# Fitting a Helical Minibinder to the Hydrogenase Maturation Peptidase HycI

A greasy patch fringed with charges poses a double problem. A binder must cover the oily part with side chains that fill space, and it must also answer the charged and polar groups around it, because a charge buried without a partner is costly. The target here is HycI from Bacillota, a peptidase that helps mature hydrogenase enzymes. The binder is an 84-residue helical minibinder. All that follows, structures and outcomes alike, is computed; nothing has been measured in the laboratory.

Target sequence (HycI): MEIRDYLQTNIQPGQKIAVLGIGSTLRSDDAAGMYFIELLGNLVKKENVLLIAGSTAPENFTGVIKNFAPDTLFIVDAAYIGLLPGEAKVVSAADISGVSFSTHMLPLPVMLKYLEAEVHCDVIFIGIQPKCTEQGLIMSDEVKKGTERLVEDFYHAFLEADG

Starting binder sequence: SEFERLFEEIERYYPSIDSRYELDFIRWLVREIRENGDSMSDEEKAAYLLLIIRLMRSLVREYGFDAGQTIRWLRRLFRIVARR

This is the structural model for those sequences.
């Protein structure tokens, strides 16, 4: 199932949407989720959309998410998912523990279990394939461009939901 | 129970509505270990404990909790968890 199908299904009129970007801006392409949320925040300002820059401690934002009470939570992070750098795909909740992540992803399965039990929202995890996640302040061009394409997909989905 | 009284104490000390949502997640984590800990792997328990520590630190940084008092509460939480 393509990312655009998930966006079209879950970003609908009357839906409350939360989007959480995760990553470290000190780890090269591991910044992808943070770059994503920054760019999307420049394009989308809507009361039914909550954008969260989760950095390396996304667990700190479960309260903000619960209070917002979204219908769908999208989580965007760099993930080694067997694709070319900059490519993205939806990762199932069952597969999250088996995907190679940086150390900031250690709490994610527990956080997702809590959100399912207590917030009752649909959760969609989108991984962006990194080229390099070693220490560094610069993202690769492939991952920057791939992240920008994902931002465009979200932006268009939000525009379509407005009618 | 000692578990419930501890969270009531924390909430009385810091009655901010914003921090209450963070306390809900911490409470859930502790309850999960207490109720389901025997069926958890050591790795899963470690992930829960790490989250409790990180969330309590966040209360200090983001909601102005006193660090010394927060460490004392953390020690009590771990004693409550360890009795299972």
């Amino acid at each position: 199932m393509e990312i655009r199908d998930y966006l079209q299904t879950n970003i609908q009129p009357g839906q409350k949407i939360a989007v959480l970007g995760i990553g470290s801006t000190l780890r090269s392409d591991d910044a992808a989720g943070m770059y994503f949320i920054e760019l999307l925040g420049n394009l989308v300002k809507k009361e039914n959309v909550l954008l969260i820059a989760g950095s390396t401690a996304p667990e700190n934002f479960t309260g903000v998410i619960k209070n917002f009470a979204p219908d769908t939570l999208f989580i965007v992070d760099a993930a080694y998912i067997g694709l070319l750098p900059g490519e993205a795909k939806v990762v199932s909740a069952a597969d999250i523990s088996g995907v190679s992540f940086s150390t900031h992803m250690l709490p994610l399965p527990v956080m997702l279990k809590y959100l399912e039990a207590e917030v009752h929202c649909d959760v969609i995890f989108i991984g962006i394939q990194p080229k390099c996640t070693e220490q560094g302040l610069i993202m690769s061009d492939e991952v920057k461009k791939g992240t920008e394409r994902l931002v465009e997909d979200f932006y268009h989905a939000f525009l379509e939901a407005d009618g | 129970s000692e578990f419930e009284r501890l969270f009531e104490e924390i909430e009385r000390y810091y009655p901010s509505i914003d921090s209450r949502y963070e306390l809900d997640f911490i409470r859930w984590l502790v309850r999960e270990i207490r109720e389901n800990g025997d069926s958890m792997s050591d790795e899963e328990k470690a992930a829960y404990l790490l989250l409790i520590i990180r969330l309590m630190r966040s209360l200090v940084r983001e909601y102005g909790f006193d660090a010394g008092q927060t460490i004392r509460w953390l020690r009590r939480l771990f004693r409550i968890v360890a009795r299972r």

The target's site is built mostly from two helical stretches. Leu106, Val110 and Met111 supply the greasy surface, Tyr114 adds an aromatic ring, and Glu59, Lys66, Lys113 and Glu118 supply charge. The binder meets them with a loop residue, Tyr21, and with its second and third helices. Each candidate below changes the parent sequence, meaning the best design so far, and replaces it only if predicted to bind better.

## Phe25Ser, Trp28Tyr and Leu50Ile

Two of these swaps fall on binder helix 2. Phe25 packs against target Thr62, Met111 and Tyr114, while Trp28 covers Lys113, Tyr114 and Glu118. The third, Leu50 on helix 3, only grazes Leu106. Carrying all three swaps, the binder is predicted to attach to the target far less firmly, and the parent sequence stays. The model finds no dependable placement for this candidate, so its new contacts cannot be read. A likely reason is that serine is too small and polar to replace a phenylalanine on a greasy surface.

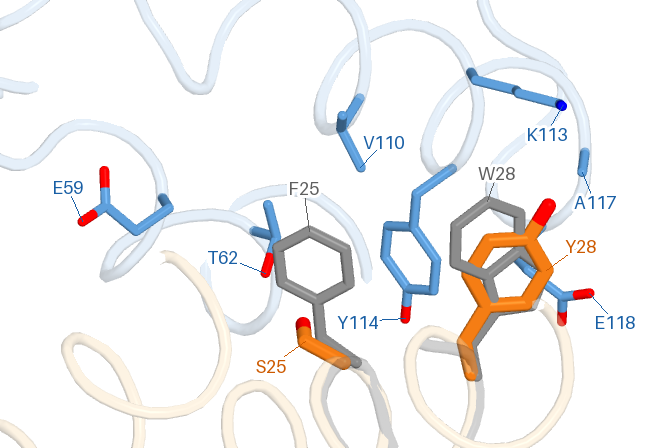
Phe25Ser and Trp28Tyr laid onto the earlier design's pose, with the old side chains in gray, the new ones in orange and target residues including Thr62, Lys113 and Tyr114 in blue. Each close-up shows one of several predicted models, with close polar atoms joined by dashes; the description keeps to bonds found in a majority of the models.

## Glu22Ser, Asp24Gln and Phe25Thr

All three positions lie on helix 2. Glu22 lightly touches target Asn60, Asp24 forms a salt bridge with Lys66, and Phe25 packs on Thr62, Met111 and Tyr114. The likely effect of the three swaps together is that binding gets weaker, so the parent sequence is kept. Ser22 still brushes Asn60, but Gln24 has no lasting contact. Thr25 hydrogen-bonds to Thr62 and packs on Tyr114, without reaching Met111. Trp28 gains Ala117 and a hydrogen bond to Glu118, which evidently does not compensate. The smaller side chain at 25 probably covers too little greasy surface.

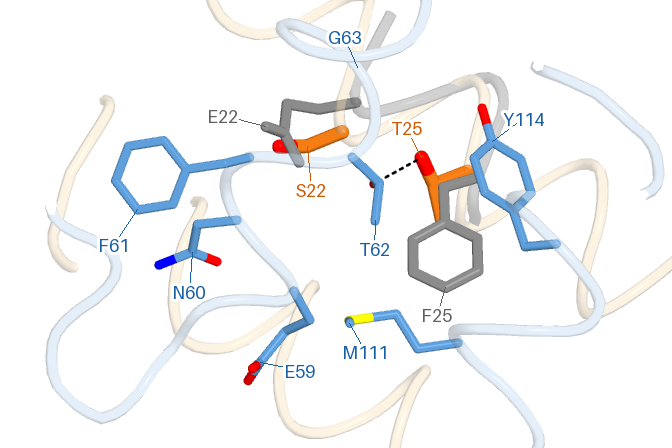
Phe25Thr and Glu22Ser, with target residues including Asn60, Thr62, Met111 and Tyr114.

## Leu50Ile

Leu50, on helix 3, makes slight contact with target Leu106. When introduced alone into this binder, Leu50Ile is predicted to have about no effect on binding, and the parent sequence stands. Ile50 loses even that slight contact. The two side chains are equally greasy and equal in size, and the original touch was faint, so little was probably at stake. This also suggests that the large loss seen with Phe25Ser and Trp28Tyr came mainly from those swaps.

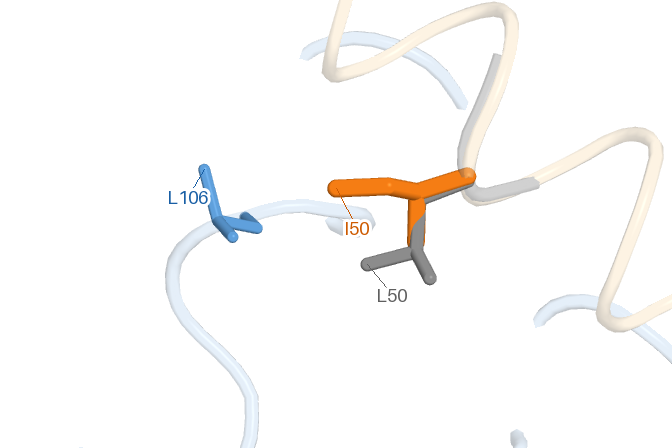
Leu50Ile beside target Leu106.

## Tyr21Gln, Asp24Glu and Trp28Phe

Tyr21, in the loop before helix 2, packs on target Gly63 and Asn67 and hydrogen-bonds to Asn67. Asp24 pairs with Lys66, and Trp28 covers Lys113, Tyr114 and Glu118. In predicted affinity, the combined swaps bring a decline from the parent sequence, which is retained. Glu24 preserves the salt bridge. Gln21 keeps only Gly63, and Phe28 keeps Lys113 and Tyr114 but loses Glu118. The smaller ring at 28 may account for part of the loss, though the candidate cannot separate it from the change at 21.

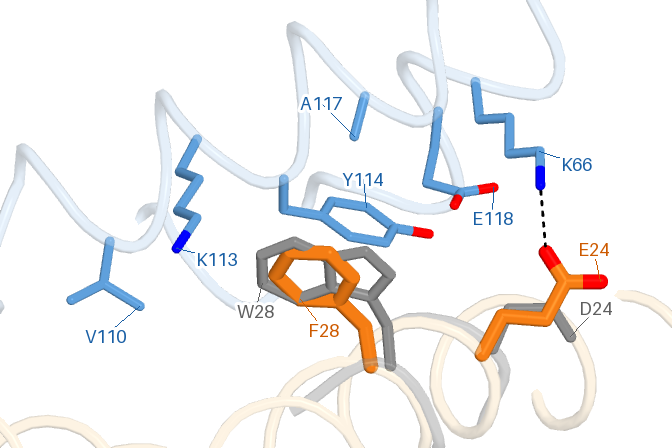
Trp28Phe and Asp24Glu, with target residues including Lys66, Lys113, Tyr114 and Glu118.

## Leu29Pro

Leu29 sits on helix 2 and makes only glancing contact with target Val110. Carrying Leu29Pro, the binder is expected to attach far less firmly, and the parent sequence remains. No trustworthy placement of the complex emerges. So slight a contact cannot explain so large a loss. Proline, however, disrupts helices, so the damage probably lies in the binder's own fold.

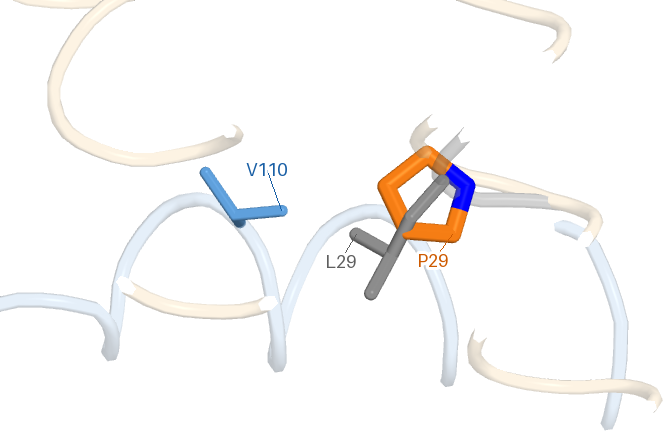
Leu29Pro near target Val110.

## Tyr21Glu

Here the loop residue changes by itself. Tyr21 packs on target Gly63 and Asn67 and hydrogen-bonds to Asn67. The likely effect of Tyr21Glu is that binding gets neither noticeably stronger nor weaker, so the parent sequence is unchanged. Glu21 still packs on Gly63 but gives up both contacts with Asn67. In this model, then, the Asn67 contacts seem to contribute little that the binder cannot do without.

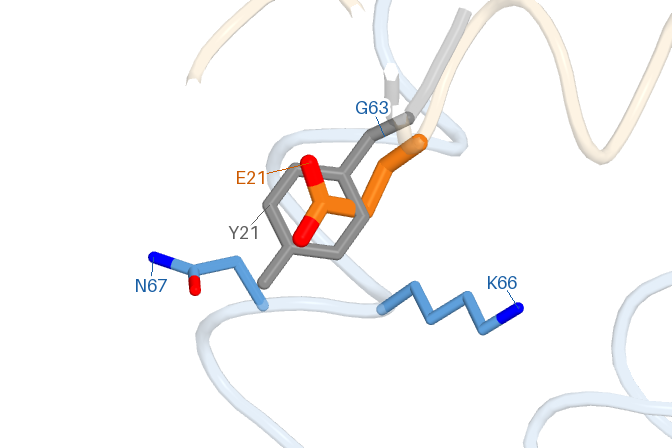
Tyr21Glu, with target Gly63, Lys66 and Asn67.

## Ser58Asn

Ser58, on helix 3, forms a hydrogen bond with target Asn60. When introduced into this binder, Ser58Asn is predicted to improve binding, and the candidate becomes the new parent sequence. Asn58 now packs against Asn60, although the hydrogen bond is no longer listed. A plausible reading is that the larger side chain covers more of Asn60 while remaining polar, as suits a polar neighbor.

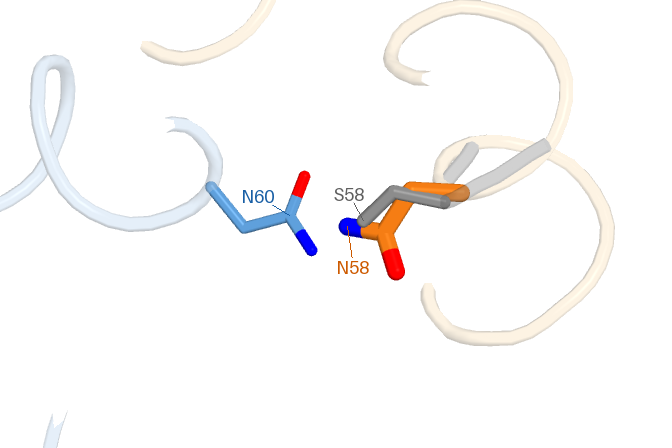
Ser58Asn beside target Asn60.

## Leu29Phe, Arg54Lys and Leu55Gln

In the new parent sequence, Leu29 on helix 2 still skims target Val110. On helix 3, Arg54 forms a salt bridge with Glu59, and Leu55 packs on the same residue. The predicted affinity of the triple swap shows a steep decline from the parent sequence, which is kept. The model cannot place this candidate reliably, so the contacts do not say which swap is to blame. Lysine retains arginine's positive charge, so a lost charge is not the obvious cause; the bulkier Phe29 may fit poorly.

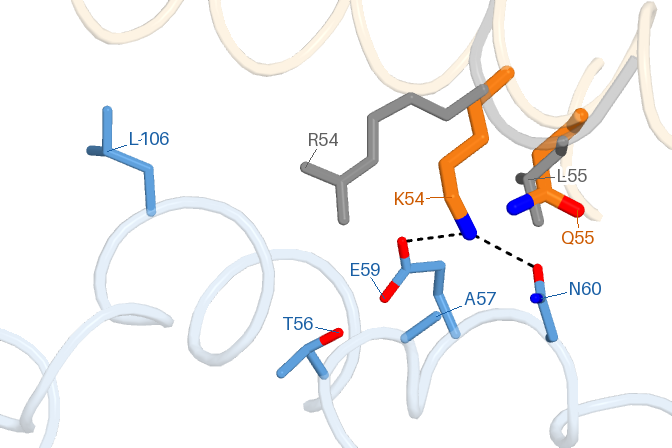
Arg54Lys and Leu55Gln, with target residues including Thr56, Glu59, Asn60 and Leu106.

## Glu22Asp, Glu44Gln and Leu55Phe

Glu22, on helix 2, lightly touches target Asn60 and Gly63. On helix 3, Glu44 just reaches Lys113, and Leu55 packs on Glu59. Carrying these swaps, the binder is predicted to hold the target far less firmly, and the parent sequence stays. Asp22 and Gln44 lose their light contacts, while Phe55 still packs on Glu59. Elsewhere, Glu32 gains a salt bridge with Lys113, but Asp24 loses its own with Lys66, and Phe25 leaves Glu59 and Met111. The larger ring at 55 may have shifted its neighbors.

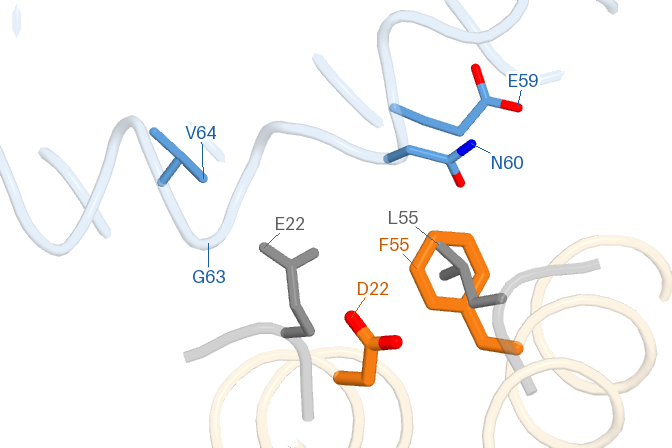
Leu55Phe and Glu22Asp, with target Glu59, Asn60, Gly63 and Val64.

## Phe25Tyr, Leu29Tyr and Leu55Phe

In the parent sequence, Phe25 packs on target Glu59, Thr62, Val110, Met111 and Tyr114. Leu29 barely reaches Val110, and Leu55 packs on Glu59. The likely effect of the three swaps is that binding gets much weaker, so the parent sequence is retained. No firm placement is predicted, and the individual contributions cannot be separated. One possibility is that the tyrosines bring hydroxyl groups into places where phenylalanine and leucine offered purely greasy surfaces.

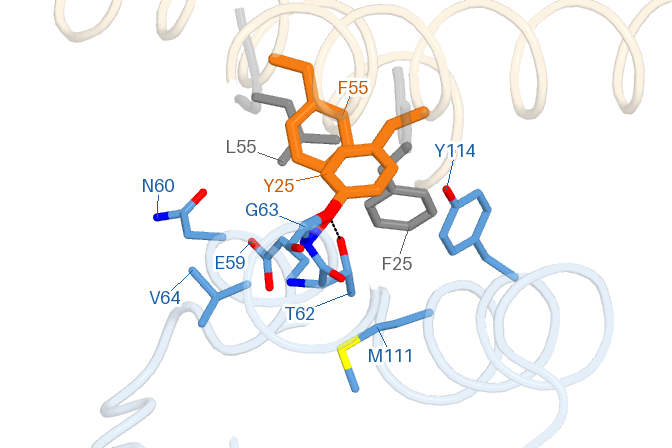
Phe25Tyr and Leu55Phe, with target residues including Glu59, Thr62, Met111 and Tyr114.

## Glu22Leu, Asp24Ala and Leu55Thr

Glu22 lightly meets target Asn60 and Gly63, Asp24 pairs with Lys66, and Leu55 packs on Glu59. When introduced together, these swaps are predicted to impair binding severely, and the parent sequence is unchanged. Leu22 packs on Asn60, Ala24 has no lasting contact, and Thr55 only grazes Glu59. Phe25, though unaltered, loses Thr62 and Met111. That weakened greasy packing probably contributes, but the blame cannot be divided among the swaps.

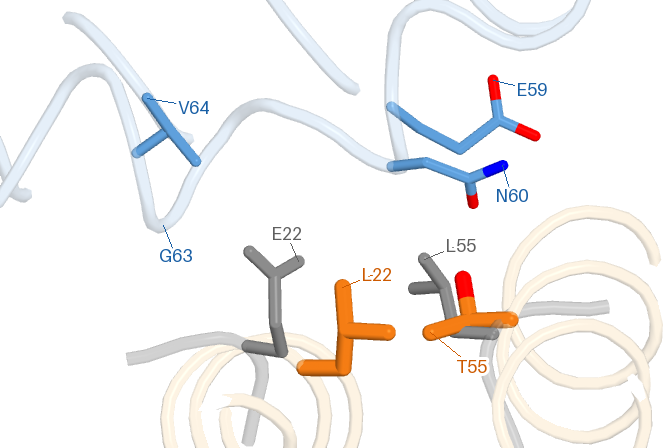
Leu55Thr and Glu22Leu, with target Glu59, Asn60, Gly63 and Val64.

## Leu51Gln

Leu51, on helix 3, packs on target Glu59, Pro107 and Val110. For this single swap, the predicted affinity falls far below that of the parent sequence, which stands. Gln51 still packs on Glu59 and Pro107 but loses Val110. Glutamine is similar to leucine in size but polar, so it is probably a poor partner for the greasy valine.

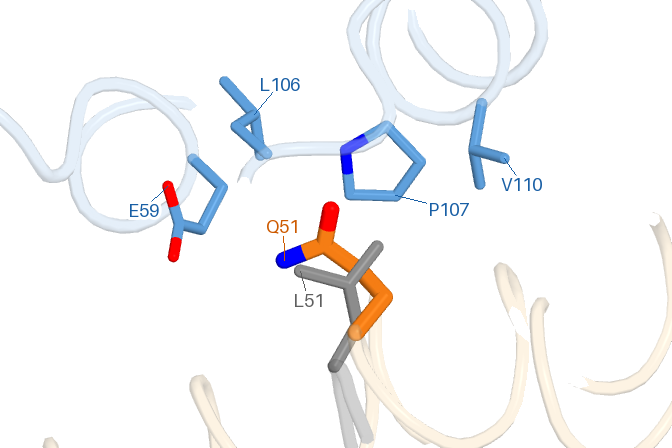
Leu51Gln, with target Glu59, Leu106, Pro107 and Val110.

## Leu29Arg, Arg54Ala and Asn58Ser

Leu29 touches target Val110 faintly, Arg54 forms a salt bridge with Glu59, and Asn58 packs on Asn60. The last swap restores the starting residue. Carrying all three, the binder is expected to attach far less firmly, so the parent sequence is kept. The complex has no dependable predicted placement. Alanine cannot pair with Glu59, which may explain part of the loss, but the other swaps could matter as much.

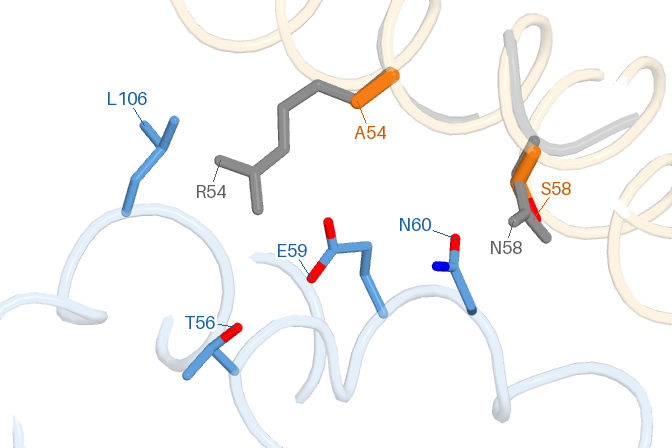
Arg54Ala and Asn58Ser laid onto the earlier design's pose, with target Thr56, Glu59, Asn60 and Leu106.

## Phe65Met

Phe65 lies in a loop and has no lasting contact with the target. The likely effect of Phe65Met is that binding stays about the same, and the parent sequence remains. Met65 makes no lasting contact either. Phe25 loses its packing on Glu59, apparently at little cost. The result is what one would expect when one greasy side chain replaces another away from the interface.

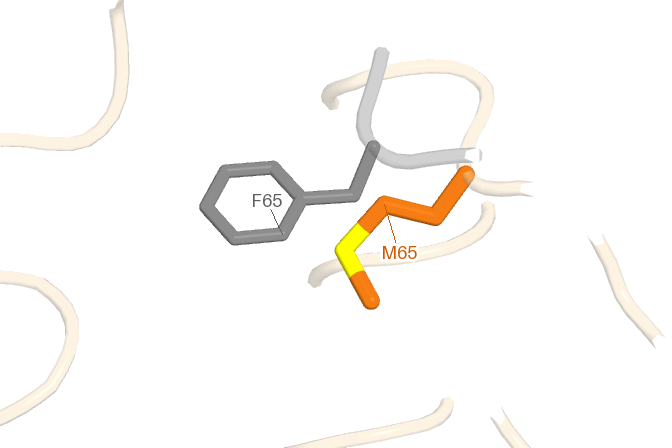
Phe65Met, with no target residue close enough to be drawn.

## Glu22Lys, Asp24Ala and Glu62Asn

Glu22 lightly touches target Asn60 and Gly63, and Asp24 pairs with Lys66. Glu62, on helix 3, has no lasting contact. When introduced together, these swaps are predicted to impair binding badly, and the parent sequence stays. The model offers no reliable placement. Alanine has no polar group with which to answer Lys66, a likely part of the problem, though Glu22Lys may add to it.

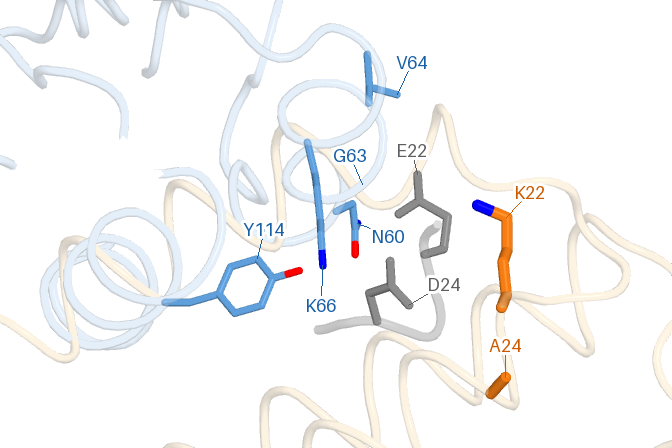
Asp24Ala and Glu22Lys laid onto the earlier design's pose, with target residues including Asn60, Gly63, Lys66 and Tyr114.

## Glu22Asp

This candidate tests Glu22Asp alone. Glu22 makes light contact with target Asn60 and Gly63. The predicted affinity shows no real departure from the parent sequence, which is retained. Asp22 keeps both light contacts, while Phe25 loses Glu59. Aspartate carries the same charge on a shorter side chain, which probably explains the small effect. The heavy loss seen when this swap joined Glu44Gln and Leu55Phe therefore probably depends on those two.

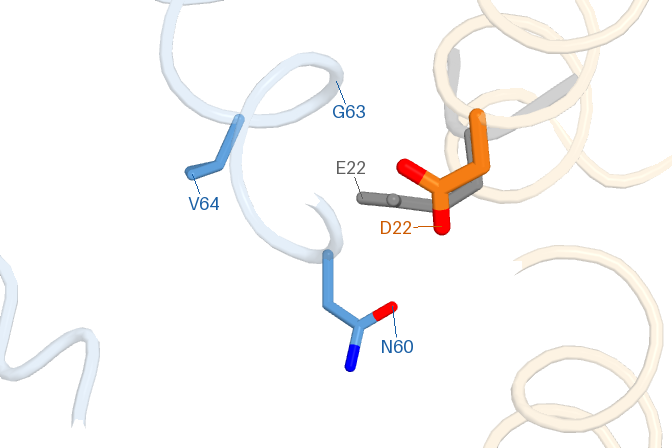
Glu22Asp, with target Asn60, Gly63 and Val64.

## Asp24Ser, Glu43Arg and Arg79Glu

Asp24 forms its salt bridge with target Lys66. Glu43 on helix 3 and Arg79 on helix 4 have no lasting contact with the target. Carrying these swaps, the binder is predicted to attach more firmly, and the candidate becomes the parent sequence. Ser24 hydrogen-bonds to both Lys66 and Tyr114, Arg31 gains a salt bridge with Glu118, and positions 43 and 79 remain without contact. The added polar contacts may explain the gain, but no candidate isolates any of the three swaps.

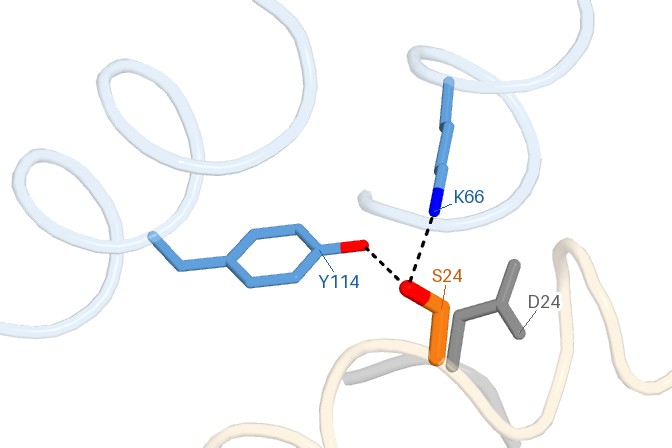
Asp24Ser, with target Lys66 and Tyr114.

## Tyr21Ser, Glu35Asp and Glu62Asn

In the current parent sequence, Tyr21 packs on target Gly63, Lys66 and Asn67. Glu35 on helix 2 and Glu62 on helix 3 have no lasting contact. The likely effect of the three swaps is that binding gets weaker, so the parent sequence is kept. Ser21 hydrogen-bonds to Asn67 but no longer packs on Gly63 or Lys66; positions 35 and 62 still make no contact. Serine is probably too small to cover what tyrosine covered.

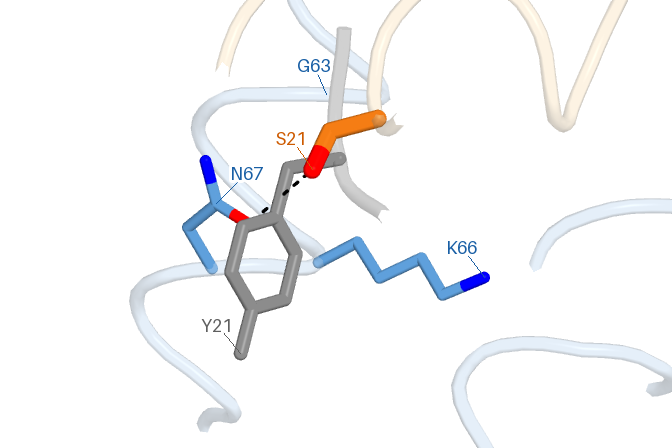
Tyr21Ser, with target Gly63, Lys66 and Asn67.

## The Final Design

The best design is the candidate that introduced Asp24Ser, Glu43Arg and Arg79Glu on top of Ser58Asn. It is predicted to bind far better than the starting binder.

Final binder sequence: SEFERLFEEIERYYPSIDSRYELSFIRWLVREIRENGDSMSDREKAAYLLLIIRLMRNLVREYGFDAGQTIRWLRRLFEIVARR

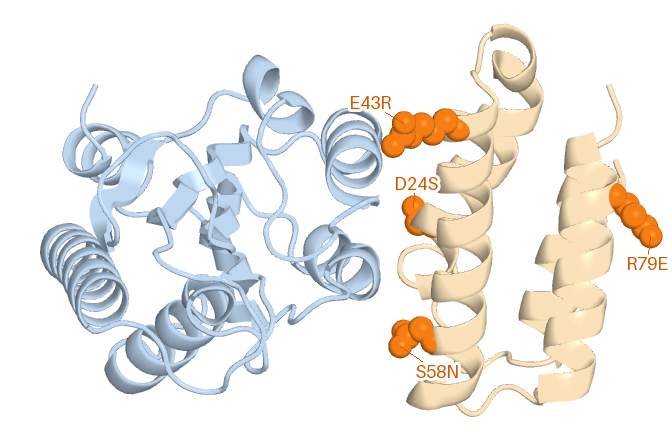
The whole final complex, with the target in pale blue, the binder in pale orange and the side chains that differ from the start as orange spheres.

## What This Target Wants from a Binder

The predictions favor a greasy core on the binder. Position 51 gives the clearest lesson: it needs a greasy side chain such as leucine against Val110, and polar glutamine alone is costly. Positions 25 and 28 appear to need large aromatics, phenylalanine and tryptophan, over Met111, Lys113 and Tyr114. Every replacement tried there came with a loss, though always alongside other swaps.

Around that core, polar groups should answer polar groups. Asparagine at 58 suits Asn60. At 24, serine reaching Lys66 and Tyr114 appears in the best design, whereas alanine appears only in candidates that fare far worse; in each case other swaps came along. Arginine at 54 pairs with Glu59 and is best kept, although its replacements were never tested alone.

Some positions are more forgiving. Leucine or isoleucine serves at 50, and glutamate or aspartate at 22. Position 21 tolerated glutamate in the starting binder, but smaller serine accompanied a loss later.

Proline at 29 is to be avoided, and leucine at 29 and 55 is best left alone, since every candidate altering either fared far worse. Finally, a light contact is no proof that a residue is dispensable: Leu29 barely meets the target, yet the binder is predicted to suffer badly when proline replaces it.